# Fitting a minibinder to an OsmC family protein

This site on a bacterial OsmC family protein poses two chemical problems at once. An exposed strand edge needs backbone hydrogen-bond partners, while the largely hydrophobic surface beside it, rimmed by polar and acidic residues, needs side chains of complementary shape.

Target sequence: MKVVLESGSGIRLEVAGDGFEIMSEDGDISPYHLLAASLASCTALTVGSWAQGAGIGTDHLTISVTWRMVEDRPKRVAHIEQTLHWPELPSDRLETADRVAKLCPIHATLNAGTVATSRVALDASQKS

Starting binder, 67 residues: GPSENEVEVEVKVGDKESTVRRKDPSEALLIATLRGFELAKEVPEAEPIELDIEWPNGSRIMILIHR

The binder's fourth strand pairs with the target's edge along L61, I63 and V65, and its helix lies across target V15, F20, I22 and I29. Nothing here is measured in a lab: structures and outcomes alike are computed predictions. Each candidate makes one change to the current lead, initially the starting binder, and replaces it only if predicted to bind better.

## L34A

The first candidate, L34A, is predicted to bind about as strongly as the starting design. Binder L34, in the helix, rests against target V15 and F20. Alanine keeps only F20, and binder K41 loses target I22, so these lost contacts seem dispensable. Leucine stays.

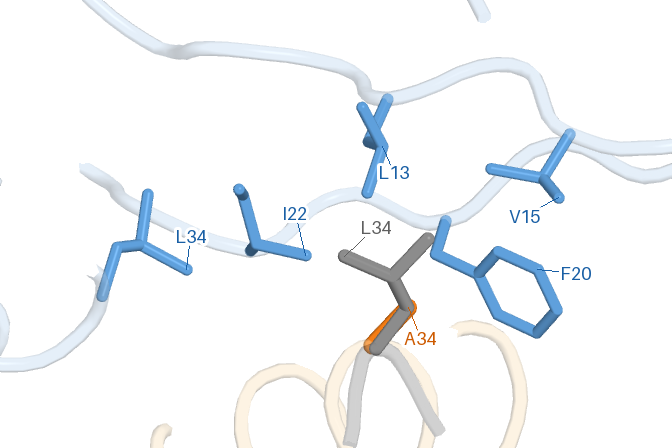
L34A near target V15, F20 and I22, with the old side chain gray, the new one orange and target residues blue. Only one of the repeated predictions is pictured each time, with dashes for its possible hydrogen bonds; the text follows the consensus of the predictions, so the two can differ.

## L29V

Introduced into the current lead, L29V produces no net change in predicted binding. This helix leucine covers target S41 and L45, whereas the shorter valine reaches only S41. Partial coverage apparently suffices.

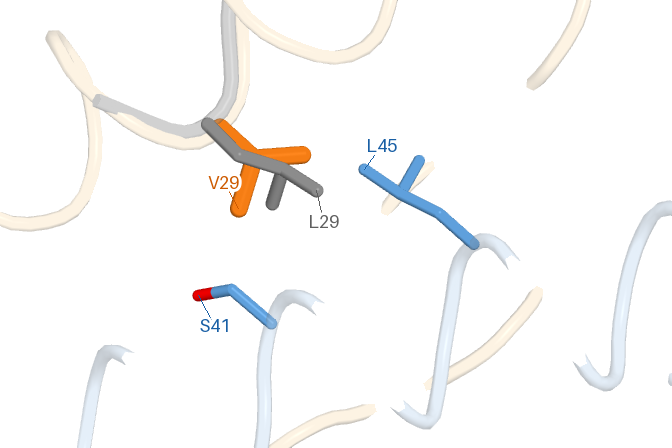
L29V beside target S41 and L45.

## I61M

The I61M variant is predicted to bind the target better. On the fourth strand, methionine keeps isoleucine's contacts with target A44, T58 and L61 but gives up target I63. Binder W55 now meets target L45 and binder R60 settles against target D59, although binder R35 and R67 lose some packing. The flexible, unbranched chain may let its neighbours seat more closely. This candidate becomes the current lead.

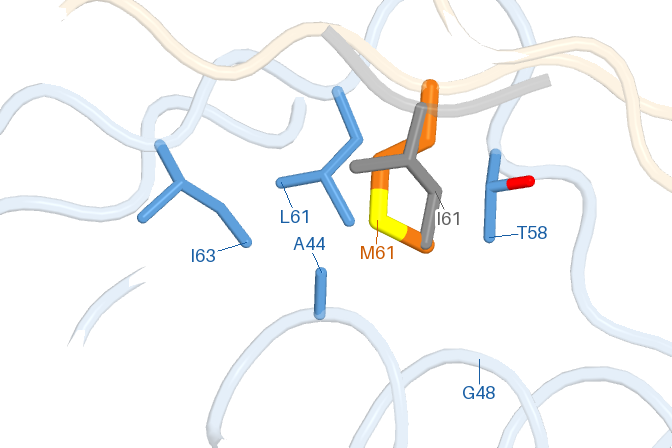
I61M among target A44, G48, T58, L61 and I63.

## I31F

With I31F, the binder is expected to bind about as strongly as the current lead. Either side chain reaches from the helix to target V15 and F20, so the ring adds bulk without finding a new partner.

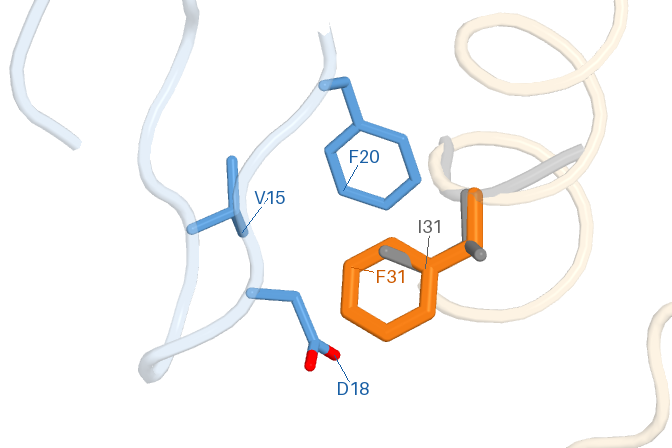
I31F near target V15, D18 and F20.

## L29A

Placed in the current lead, L29A produces a loss in predicted binding. Alanine only grazes target S41 and leaves target L45, which also loses binder W55. Since valine was tolerated in the starting design, this position probably needs some minimum of hydrophobic bulk.

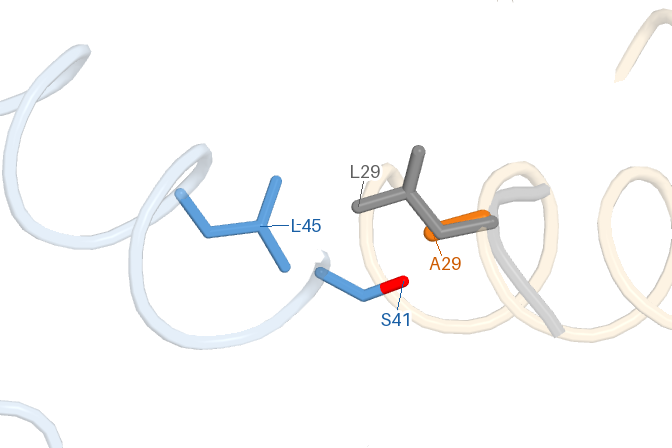
L29A beside target S41 and L45.

## R22A

The R22A variant binds the target far worse in the prediction. Binder R22, on the second strand, forms a salt bridge with target D18, while alanine makes no lasting contact. Binder A40, K41 and W55 also lose packing against target I29, E21 and L45, respectively. Such scattered losses suggest a shift in how the whole binder sits, so the bridge alone need not be the cause.

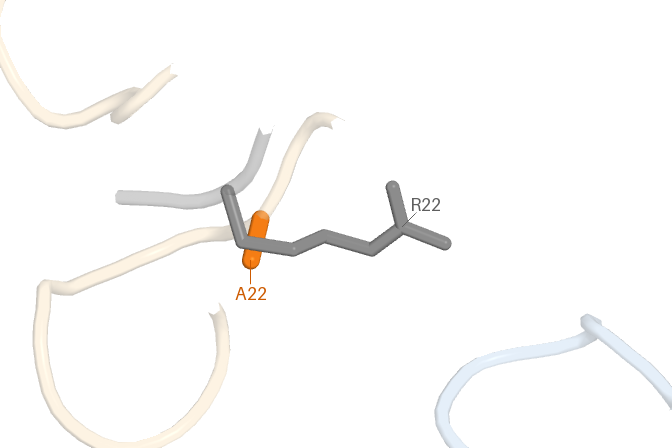
R22A, with the old binder superimposed on the new pose and no target residue near enough to draw.

## F37Y

The next candidate, F37Y, is predicted to bind far more weakly than the current lead. Binder F37 projects from the helix among target I22, I29, H33 and L34. Tyrosine keeps these partners and adds a hydrogen bond to the H33 backbone, but binder A40 loses target I29 and binder R67 loses its salt bridge to target D28. Accommodating a hydroxyl in this mostly apolar pocket plausibly costs more than the bond returns.

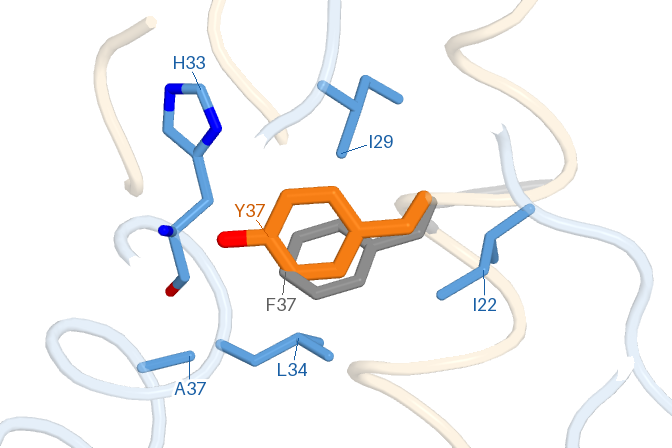
F37Y among target I22, I29, H33, L34 and A37.

## N57Q

Introduced into the current lead, N57Q leaves computed binding about level. The loop asparagine just brushes target Q52, and the longer glutamine hydrogen-bonds to it. That bond may do little more than replace one to water.

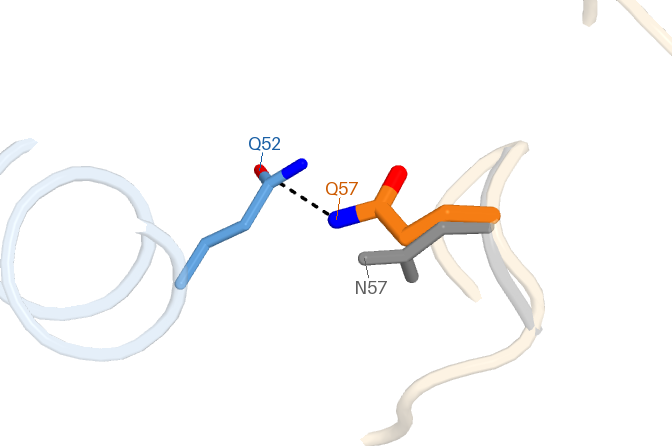
N57Q next to target Q52.

## L64F

The L64F variant is predicted to bind the target worse. The backbone at this fourth-strand position still pairs with target I63 and V65, but where leucine lies across target T62 and S64, phenylalanine keeps only S64. The rigid ring may fit poorly over the paired strands.

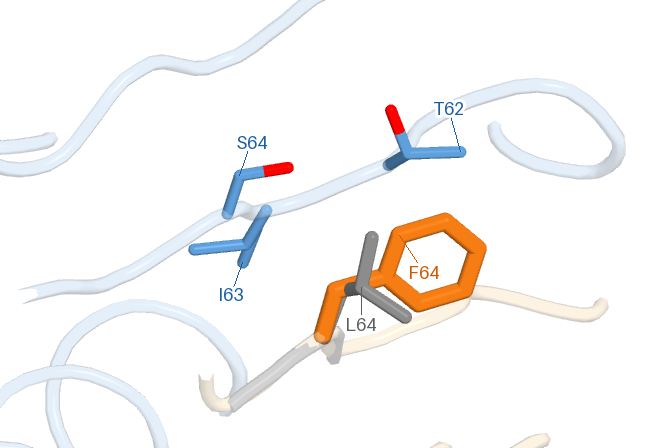
L64F alongside target T62, I63 and S64.

## E45W

With E45W, the binder is modelled as binding about as strongly as the current lead. In that lead, the loop glutamate has no persistent target contact. Tryptophan merely skims target D28, and the packing that binder R67 gains against target D28 and I29 brings no evident benefit.

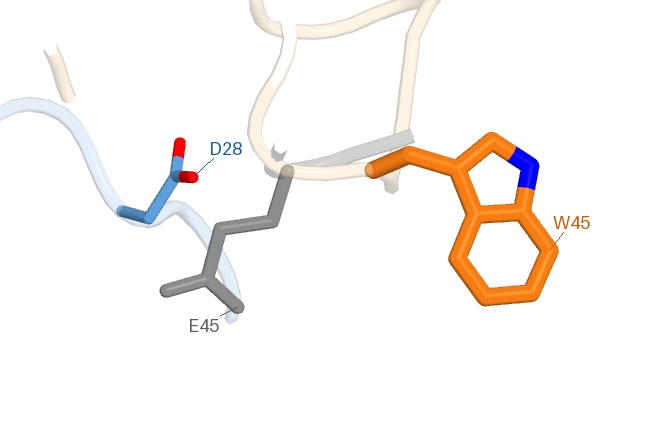
E45W near target D28.

## R67H

Made in the current lead, R67H produces a loss in predicted binding. The binder's terminal arginine forms a salt bridge with target D28. Histidine, shorter and mostly neutral, lies against target H33 instead, which seems a poor exchange for the charge pair.

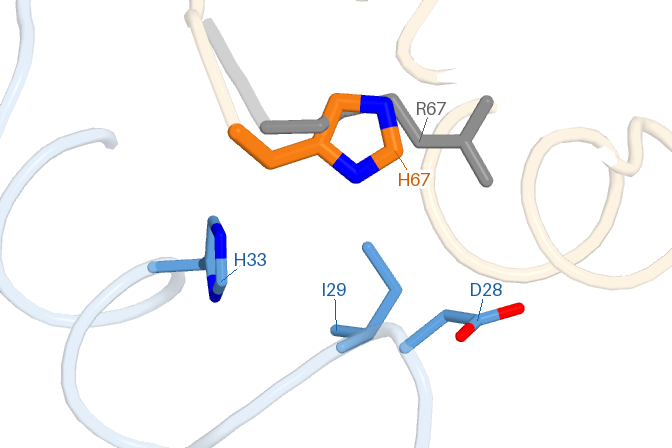
R67H near target D28, I29 and H33.

## F37W

The F37W variant is expected to bind the target worse. The indole retains target I22, I29 and L34 but trades H33 for S30, and binder K41 no longer lies against target E21. Together with the tyrosine result, this suggests a pocket matched to phenylalanine in size and polarity.

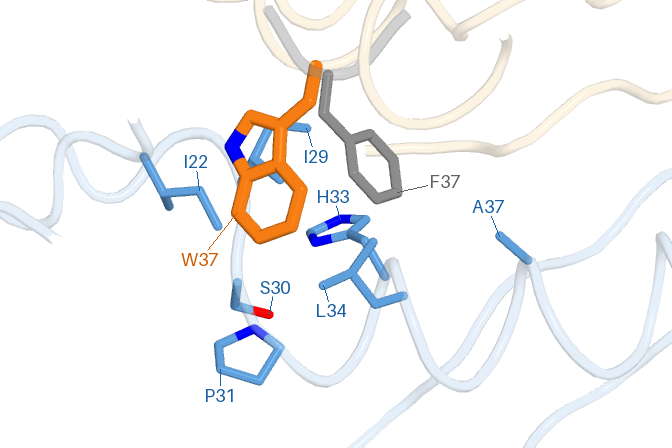
F37W among target I22, I29, S30, H33 and L34.

## R22M

The R22M candidate is predicted to bind about as strongly as the current lead. Methionine loses the salt bridge to target D18, just as alanine does, and finds no stable partner, yet the other contacts hold. The bridge therefore looks dispensable. A long side chain may support the binder's own structure, though the interface contacts cannot establish that.

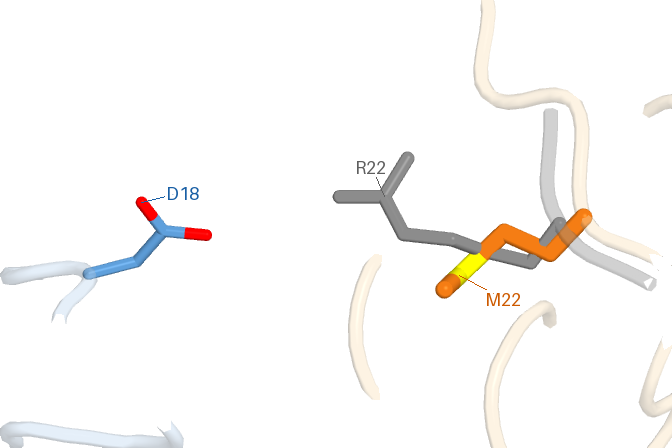
R22M near target D18.

## M61T

Introduced into the current lead, M61T lowers predicted binding. Threonine keeps target L61 but loses A44 and T58, and binder R60 loses its packing against target D59. A short, polar side chain probably underfills this recess.

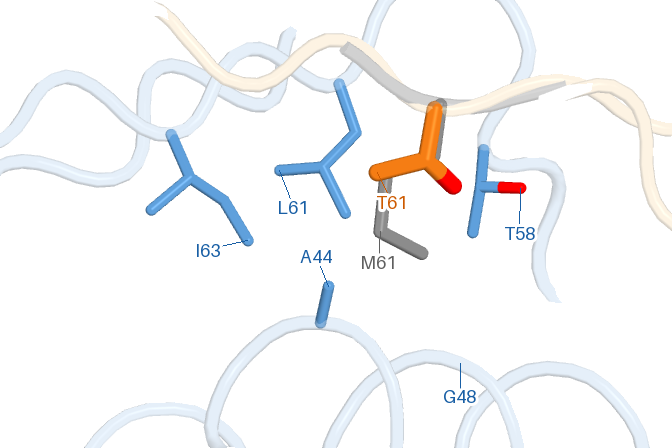
M61T among target A44, G48, T58, L61 and I63.

## M61V

The M61V variant also binds worse in the prediction. Valine touches target L61 and I63 but misses A44 and T58, and the packing that binder W55 and R60 gained with methionine disappears. Since valine is apolar, inadequate reach or branching near the backbone is a likelier shared fault than polarity. Methionine stays.

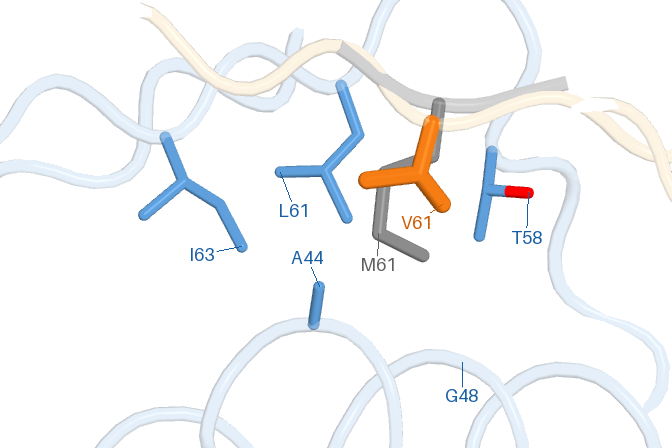
M61V among target A44, G48, T58, L61 and I63.

## K41D

With K41D, the binder is predicted to bind more strongly than the current lead. The helix lysine lies along target E21 and I22 and hydrogen-bonds to the E21 backbone. Aspartate instead bonds to the backbone of target M23 and S24 and to the S24 side chain, against which it also rests. Binder R67 gains packing with target D28 and a backbone hydrogen bond to target H33. A short carboxylate plausibly suits the amide and hydroxyl donors of this target loop. The change joins I61M in the current lead.

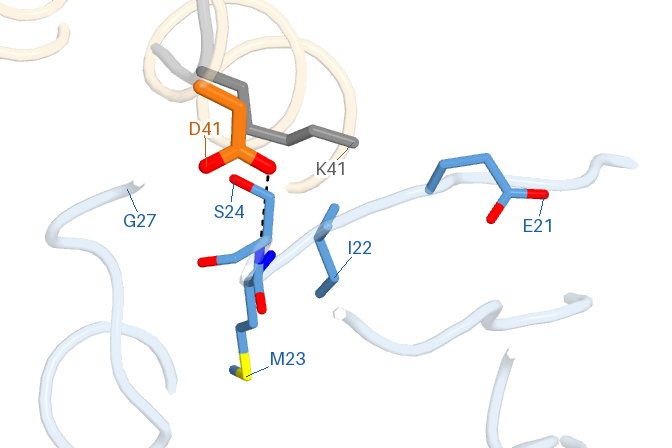
K41D beside target E21, I22, M23, S24 and G27.

## A40V

Added to the current lead, A40V produces no net change in predicted binding. Both residues reach from the helix to target I29. Neighbouring binder D41 loses its bonds to the target backbone and its packing against target S24, keeping the side-chain hydrogen bond. That cautions against crediting aspartate's gain to the backbone bonds alone. Alanine stays.

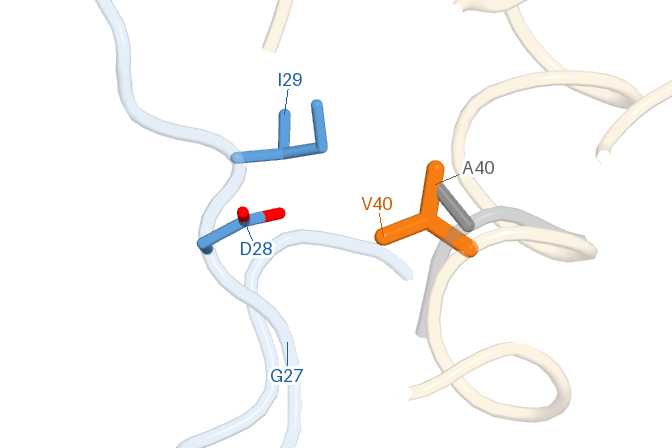
A40V near target G27, D28 and I29.

## L64M

The L64M variant is predicted to bind the target about as well. Methionine preserves backbone pairing with target I63 and V65 but loses the side-chain contacts with target T62 and S64, while binder H66 leaves target T66. Phenylalanine's penalty is therefore more likely due to its shape than to the missing T62 contact.

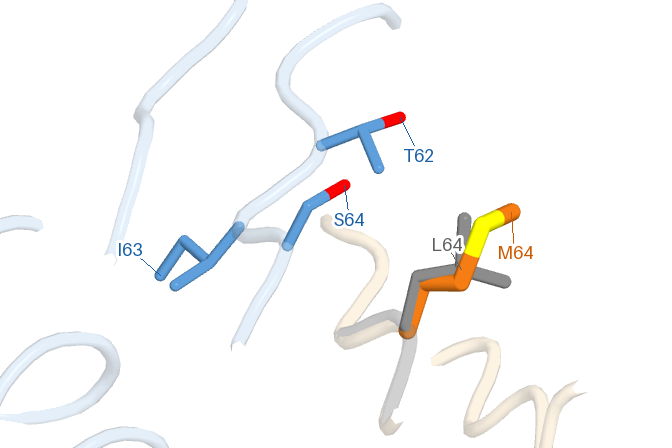
L64M alongside target T62, I63 and S64.

## The design with I61M and K41D

The best design overall carries I61M and K41D. It is predicted to bind better than the start, and its interface is modelled with confidence.

Final sequence: GPSENEVEVEVKVGDKESTVRRKDPSEALLIATLRGFELADEVPEAEPIELDIEWPNGSRMMILIHR

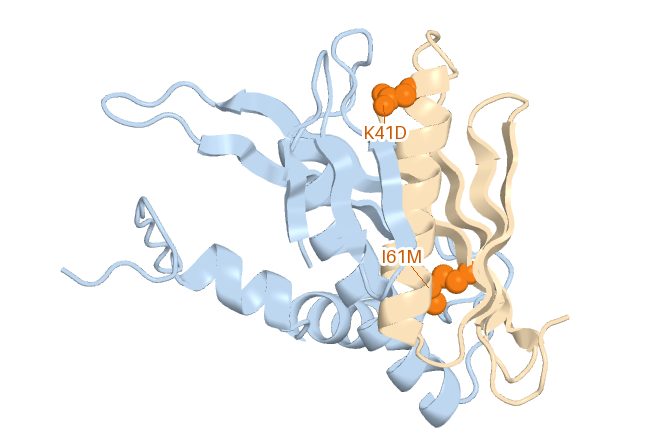
The final complex, with the target pale blue, the binder pale orange, and the I61M and K41D side chains as orange spheres.

## What this target wants from a binder

The predictions favor a paired strand flanked by well-fitted hydrophobic side chains. Binder M62, L64 and H66 supply backbone bonds to the target's edge, while binder I63 and I65 cover target A37, A40 and A44. Binder position 61 does best with long, unbranched methionine, and worse with valine or threonine. Position 64 accepts leucine or methionine more readily than phenylalanine.

On the binder's helix, they favor phenylalanine at 37, avoiding tryptophan and especially tyrosine, and an aliphatic residue larger than alanine at 29. Positions 31 and 34, facing target F20, appear more forgiving.

At the polar rim, they favor aspartate at binder position 41 beside target S24, and arginine over histidine at 67 beside target D28. Binder position 22 seems to need length more than charge, so alanine is best avoided there. Extra bulk or an extra hydrogen bond does not by itself improve predicted binding; the side chain has to suit the space and polarity around it.